A tyrosine set among small, nonpolar and charged side chains marked the helical site on the target, a hemerythrin domain-containing protein from Streptosporangiales. Structures and outcomes alike were computed rather than measured, with each effect reflecting a model's assessment of the interface.

Target: MHLRLREELAALREDVDTHLDGGPRRPRDLRTHCLAFCSALQRHHTGEDGGAFPALAEQFPGLRPVLDELRRDHVLVEDSLRRLQALLDDLDEKADATEVRTELDSLAALMETHFVYEEKRIVAALNGLKVPGWDRTRPDFLRIG

Starting minibinder: SREEELERIFERVKRRYEELKRRGFRSEMADIAYEVLERLRRSADRRFYATYLRHVERYFEGL

Computed backbone of the complex, before any changes:
Amino acid sequence: MHLRLREELAALREDVDTHLDGGPRRPRDLRTHCLAFCSALQRHHTGEDGGAFPALAEQFPGLRPVLDELRRDHVLVEDSLRRLQALLDDLDEKADATEVRTELDSLAALMETHFVYEEKRIVAALNGLKVPGWDRTRPDFLRIG
Amino acid sequence: SREEELERIFERVKRRYEELKRRGFRSEMADIAYEVLERLRRSADRRFYATYLRHVERYFEGL
Repeated sequence: MHLRLREELAALREDVDTHLDGGPRRPRDLRTHCLAFCSALQRHHTGEDGGAFPALAEQFPGLRPVLDELRRDHVLVEDSLRRLQALLDDLDEKADATEVRTELDSLAALMETHFVYEEKRIVAALNGLKVPGWDRTRPDFLRIG
Repeated sequence: SREEELERIFERVKRRYEELKRRGFRSEMADIAYEVLERLRRSADRRFYATYLRHVERYFEGL
């Protein structure tokens, strides 16, 4: 249930399309939107790798192979984000965002399989996770959706 | 047509998936990728379906 991230990615992909079709958005505004999404996705995965996944591995040891698969996907995502960020460094005065669209589409495909796998295998466990103070202080990185 | 090309690619991906299963290959990630592919095949977002289809094709080739 990664509804917010899916919606943000879809909005970004539409923004890139509008830019390529000659829309009014300046290249700097598109770059800012792309970088904001990259930051949001990095924060999501950092929270999982540093918090939720270690806690799940403690309480549900049988999930460790699944969590390992998810962490491997996070490496692939990090690689894609680095490529995207490099492309964005050159975007300011250039009108051509074709390479940005291509990389973003590839990232979206990777993330869709990743989100479905995570949702199928660990969402029920995340909702049942026992962390001291959980009821009052549910961390943002555990918000799926 | 573009949709005819996508159908040819889909049939190639489907055959690869069936081949993997016949060989006894078991991967929940691969099963999910195929499941998502079938869902997107019926979706209105034809560009994302095409992108995802190519993604799955590359993924299955590497298995």

The binder's second helix lay against that tyrosine, target Y117, and nearby V116, while its third helix covered target A108, A109 and L110. Each variant was made from the best design so far, called the working design.

## E35P

Versus the starting design, the E35P variant was predicted to be a far weaker binder. Binder E35 had only grazed target K120, yet the variant could not be placed reliably. Proline probably disrupted the second helix.

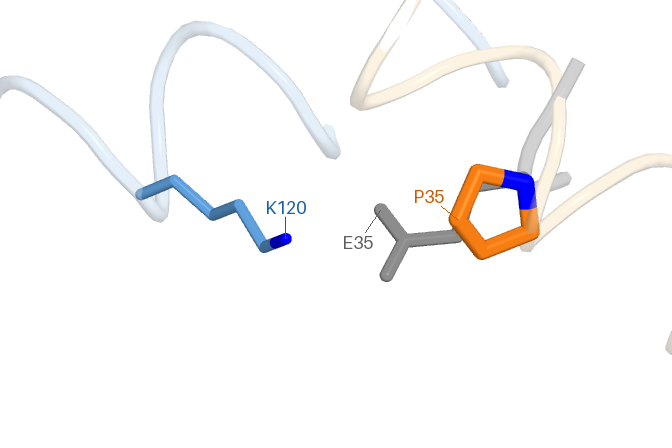
E35P near target K120, with the old side chain gray, the new one orange and target residues blue. Only one of the repeated predictions is pictured each time, with dashes for its possible hydrogen bonds; the discussion ignores those that don't recur across predictions.

## M29Y

For M29Y, the model expected binding to rise sharply. Methionine had rested against target T113 and Y117. Tyrosine kept those contacts, reached E69 and D73, and hydrogen-bonded to D73. Its ring and hydroxyl apparently suited this boundary between nonpolar and acidic surface. The variant became the working design.

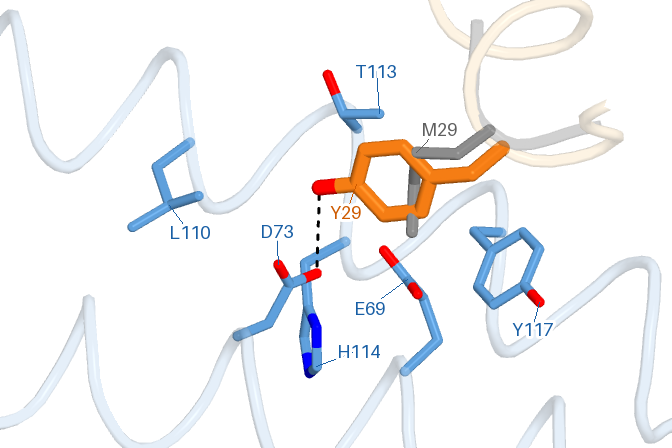
M29Y with target E69, D73, L110, T113, H114 and Y117.

## E28Y and R39E

The binder bearing E28Y and R39E was predicted to stick far less well than the working design. Y28 lay against target Y117 and R121 but lacked the glutamate's salt bridge to R121. E39 lost the arginine's bridge to target E112 and only brushed K120, and binder Y29 left target E69. Either lost charge pair could have contributed.

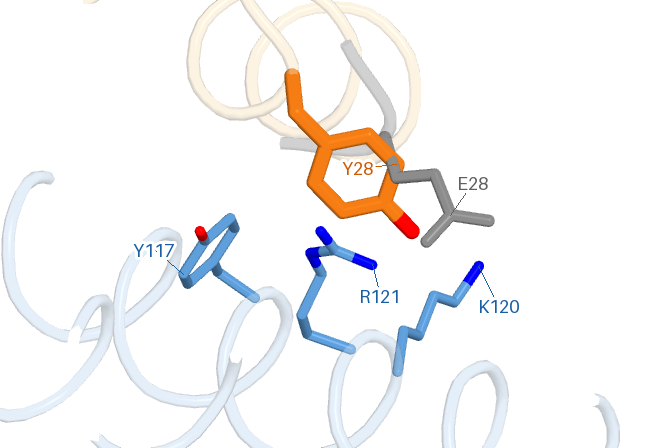
E28Y with target Y117, K120 and R121.

## Y29I and T51R

Incorporating Y29I and T51R greatly reduced predicted affinity. The binder adopted a different pose, with I29 against target E112 and the hydrogen bond to D73 gone. Position 51 moved from target D105 to L76, where the arginine also paired with D79. The mutations' separate effects were unresolved.

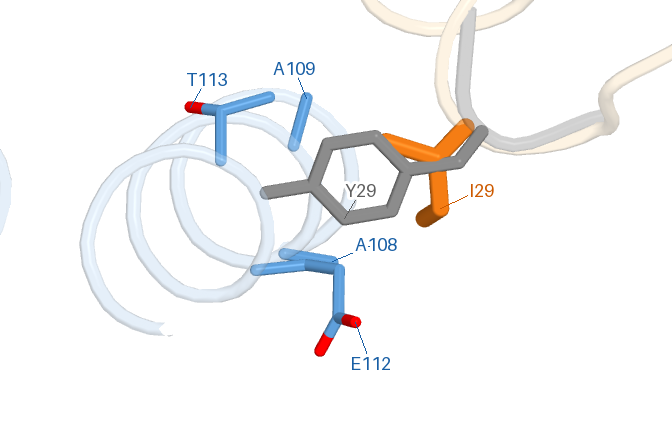
Y29I with target A108, A109, E112 and T113, the old binder laid onto the new pose.

## R39M

The computed effect of R39M on binding was strongly detrimental. Binder R39 had formed a salt bridge with target E112, which uncharged methionine could not reproduce, and no dependable pose emerged. This suggested a need for positive charge near E112.

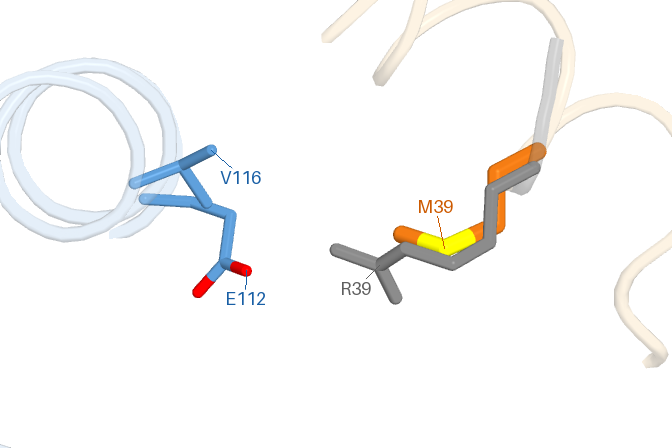
R39M with target E112 and V116.

## R39Y and T51N

Versus the working design, the variant with R39Y and T51N was modelled as a much weaker binder. The mutations removed the charge facing target E112 and changed the side chain touching D105. Placement was uncertain, and the result with R39M suggested that losing the arginine could have sufficed.

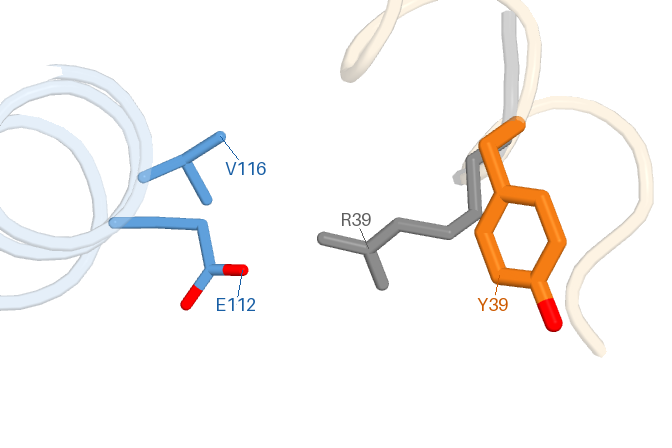
R39Y with target E112 and V116, the variant laid onto the earlier design's pose.

## H55L

For H55L, the model expected binding to fall steeply. Histidine had contacted target A109 and L110, but leucine yielded no trustworthy arrangement. Although those neighbors were nonpolar, the position may have required a polar group or a different shape.

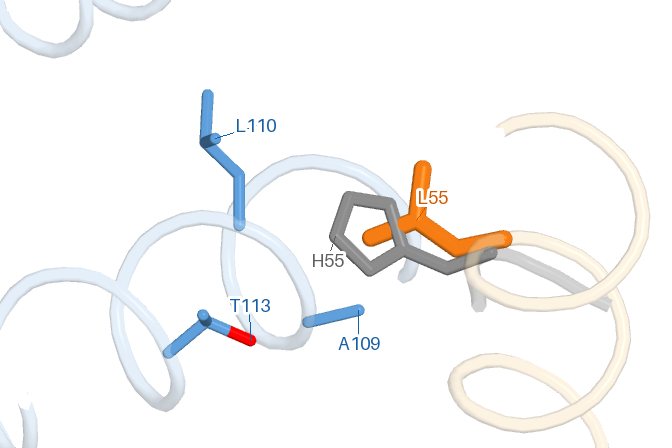
H55L with target A109, L110 and T113.

## E28R

The binder bearing E28R was expected to stick much less well than the working design. The salt bridge to target R121 gave way to two nearby positive charges, and binder Y29 lost contact with target E69. Repulsion plausibly added to the cost of the broken bridge.

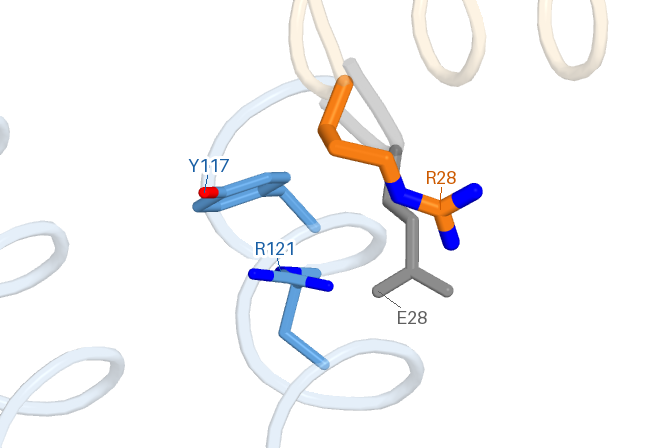
E28R with target Y117 and R121.

## V36Y

Incorporating V36Y lowered predicted affinity markedly. Binder V36 had sat against target V116, whereas the variant had no reliable placement. The ring was probably too bulky for this close approach between helices.

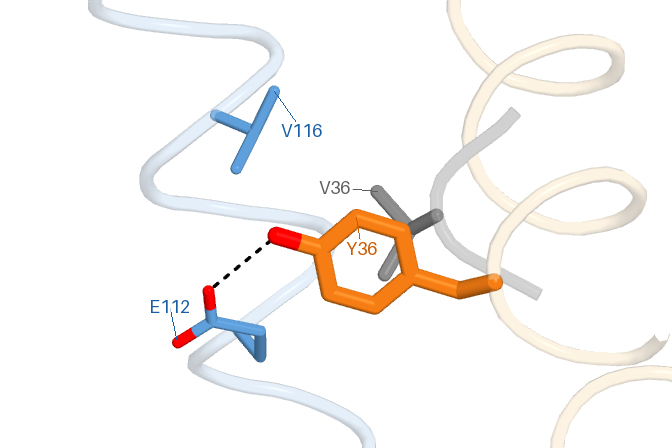
V36Y with target E112 and V116.

## R39G and Y52W

The modelled effect of R39G with Y52W was highly unfavorable. Glycine removed the bridge to target E112 and may have loosened the helix. Tryptophan replaced a tyrosine that had touched target A109 and E112 and hydrogen-bonded to T113. The pose was too uncertain to apportion the loss.

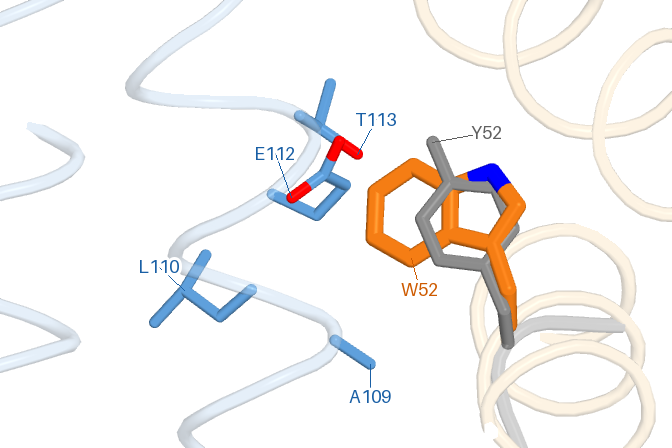
Y52W with target A109, L110, E112 and T113, the variant laid onto the earlier design's pose.

## Y52F

Versus the working design, the Y52F variant was predicted to bind far more weakly. Phenylalanine still touched target A109 but lost the E112 contact and the hydrogen bond to T113. Because only a hydroxyl was removed, that group appeared important in this background.

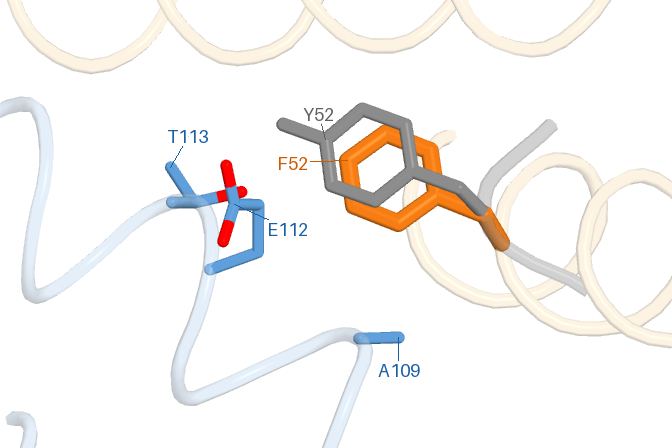
Y52F with target A109, E112 and T113.

## F48L and H55R

For F48L with H55R, the model expected binding to rise. L48 retained contact with target A108 and A109, and R55 with A109 and L110. Elsewhere, binder L40 met target E112, binder D45 formed a salt bridge with target R13, and binder R47 settled against target D105. The helices may have seated more closely, although neither mutation could be credited alone. Both were carried forward in the new working design.

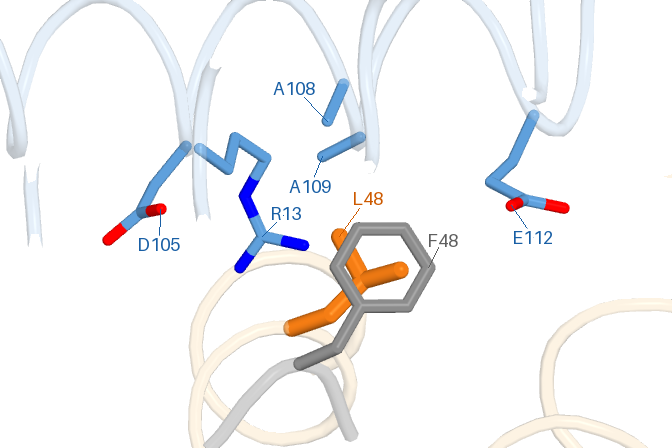
F48L with target R13, D105, A108, A109 and E112.

## L40K and Y52V

The binder bearing L40K and Y52V was predicted to stick about as well as the working design. V52 kept target A109 but lost E112 and the hydrogen bond to T113. K40 stayed against E112 and formed a salt bridge to it, while binder R39 lost its own bridge and binder V36 gained contact with E112. These gains may have offset the missing hydroxyl, which was not essential here. Neither mutation was retained.

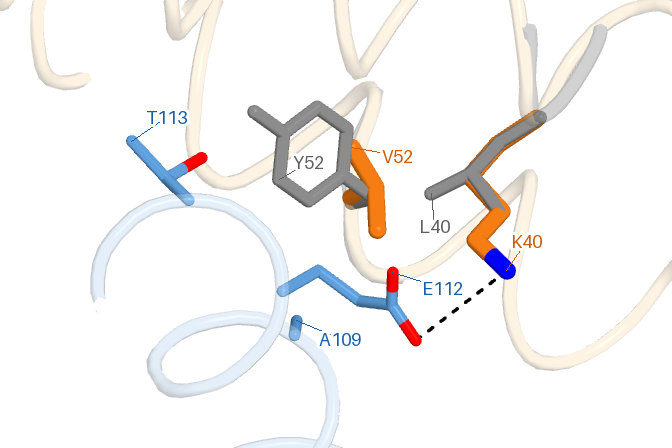
Y52V and L40K with target A109, E112 and T113.

## I32T and E61A

Incorporating I32T and E61A left predicted affinity about the same. T32 gave up target K120 but kept V116 and Y117, perhaps because threonine branches near the backbone as isoleucine does. Position 61 had no persistent target contact before or after. The working design was unchanged.

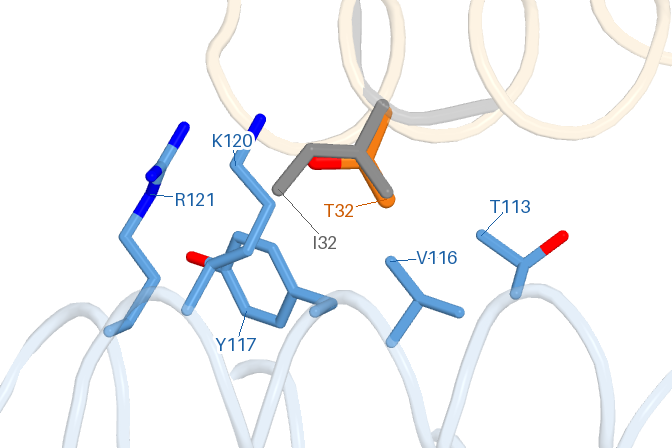
I32T with target T113, V116, Y117, K120 and R121.

## I32L and T51A

The predicted effect of I32L with T51A was detrimental. L32 still touched target V116, Y117 and K120, and A51 still touched D105. However, binder Y29 lost target E69 and binder V36 lost target V116. Altered branching at 32 or reduced bulk at 51 may have disturbed the fit.

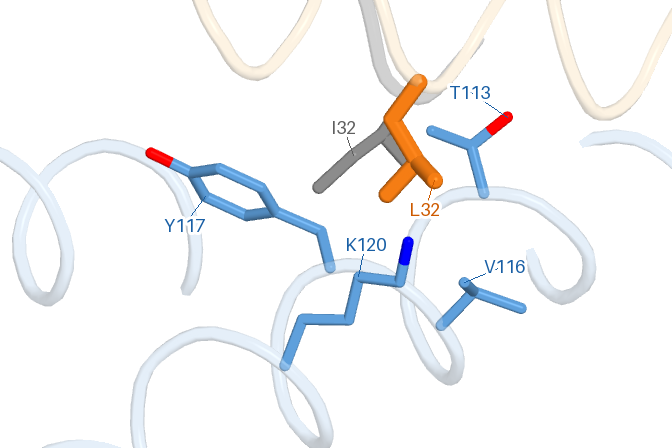
I32L with target T113, V116, Y117 and K120.

## Y59V

Versus the working design, the Y59V variant was probably the weaker binder, according to the model. Neither side chain consistently touched the target, so contacts did not explain the result. Valine may have supported the third helix less well.

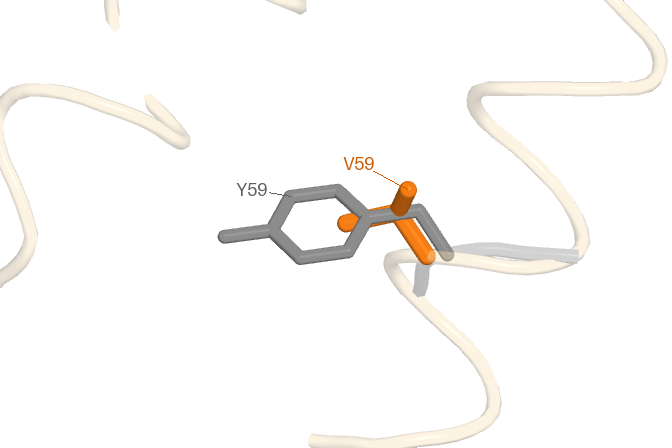
Y59V, with no target residue close enough to be drawn.

## E28W and Y29A

For E28W with Y29A, the model expected binding to fall sharply. W28 touched target R121 and A124 without a salt bridge, and A29 met P139 instead of the tyrosine's partners. In the shifted pose, binder Y52 and R55 reached target F141, binder R39 approached the like-charged target R6, and contacts with E112 and A109 were lost. Removing both polar anchors probably allowed the helix to slide.

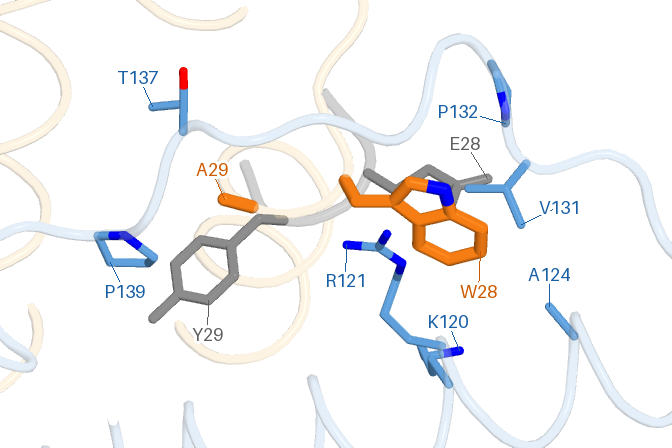
E28W and Y29A with target K120, R121, A124, V131, P132, T137 and P139, the old binder laid onto the new pose.

## Design and site preferences

The best design carried M29Y, F48L and H55R. Its interface was modelled confidently, and it was predicted to bind far better than the start.

Final minibinder: SREEELERIFERVKRRYEELKRRGFRSEYADIAYEVLERLRRSADRRLYATYLRRVERYFEGL

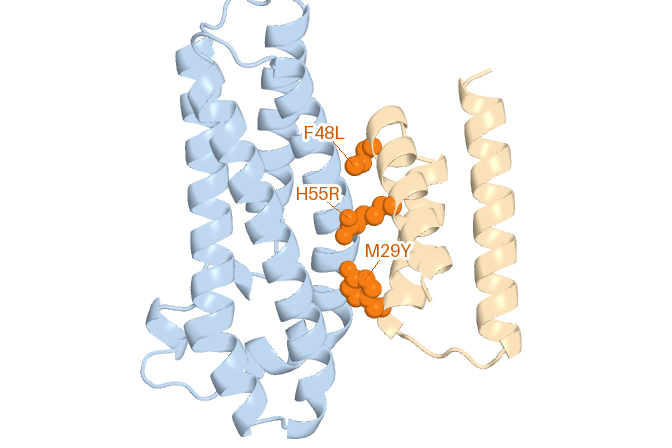
The final complex, with the target pale blue, the binder pale orange and side chains differing from the start as orange spheres.

On the binder's second helix, the predictions favored tyrosine at 29 to reach target D73 and Y117, an acid at 28 facing R121, and a positive charge facing E112, supplied by R39 or, in one paired variant, K40. Compact, branched side chains at 32 and 36 suited target V116. On the third helix, they favored L48 together with R55 over target A108 to L110, and tyrosine at 52 to hydrogen-bond with T113, although valine was tolerated alongside K40.

The predictions argued against proline at 35, a bulky ring at 36, positive charge at 28, leucine at 55, phenylalanine at 52, valine at 59, and leaving target E112 without a charged partner.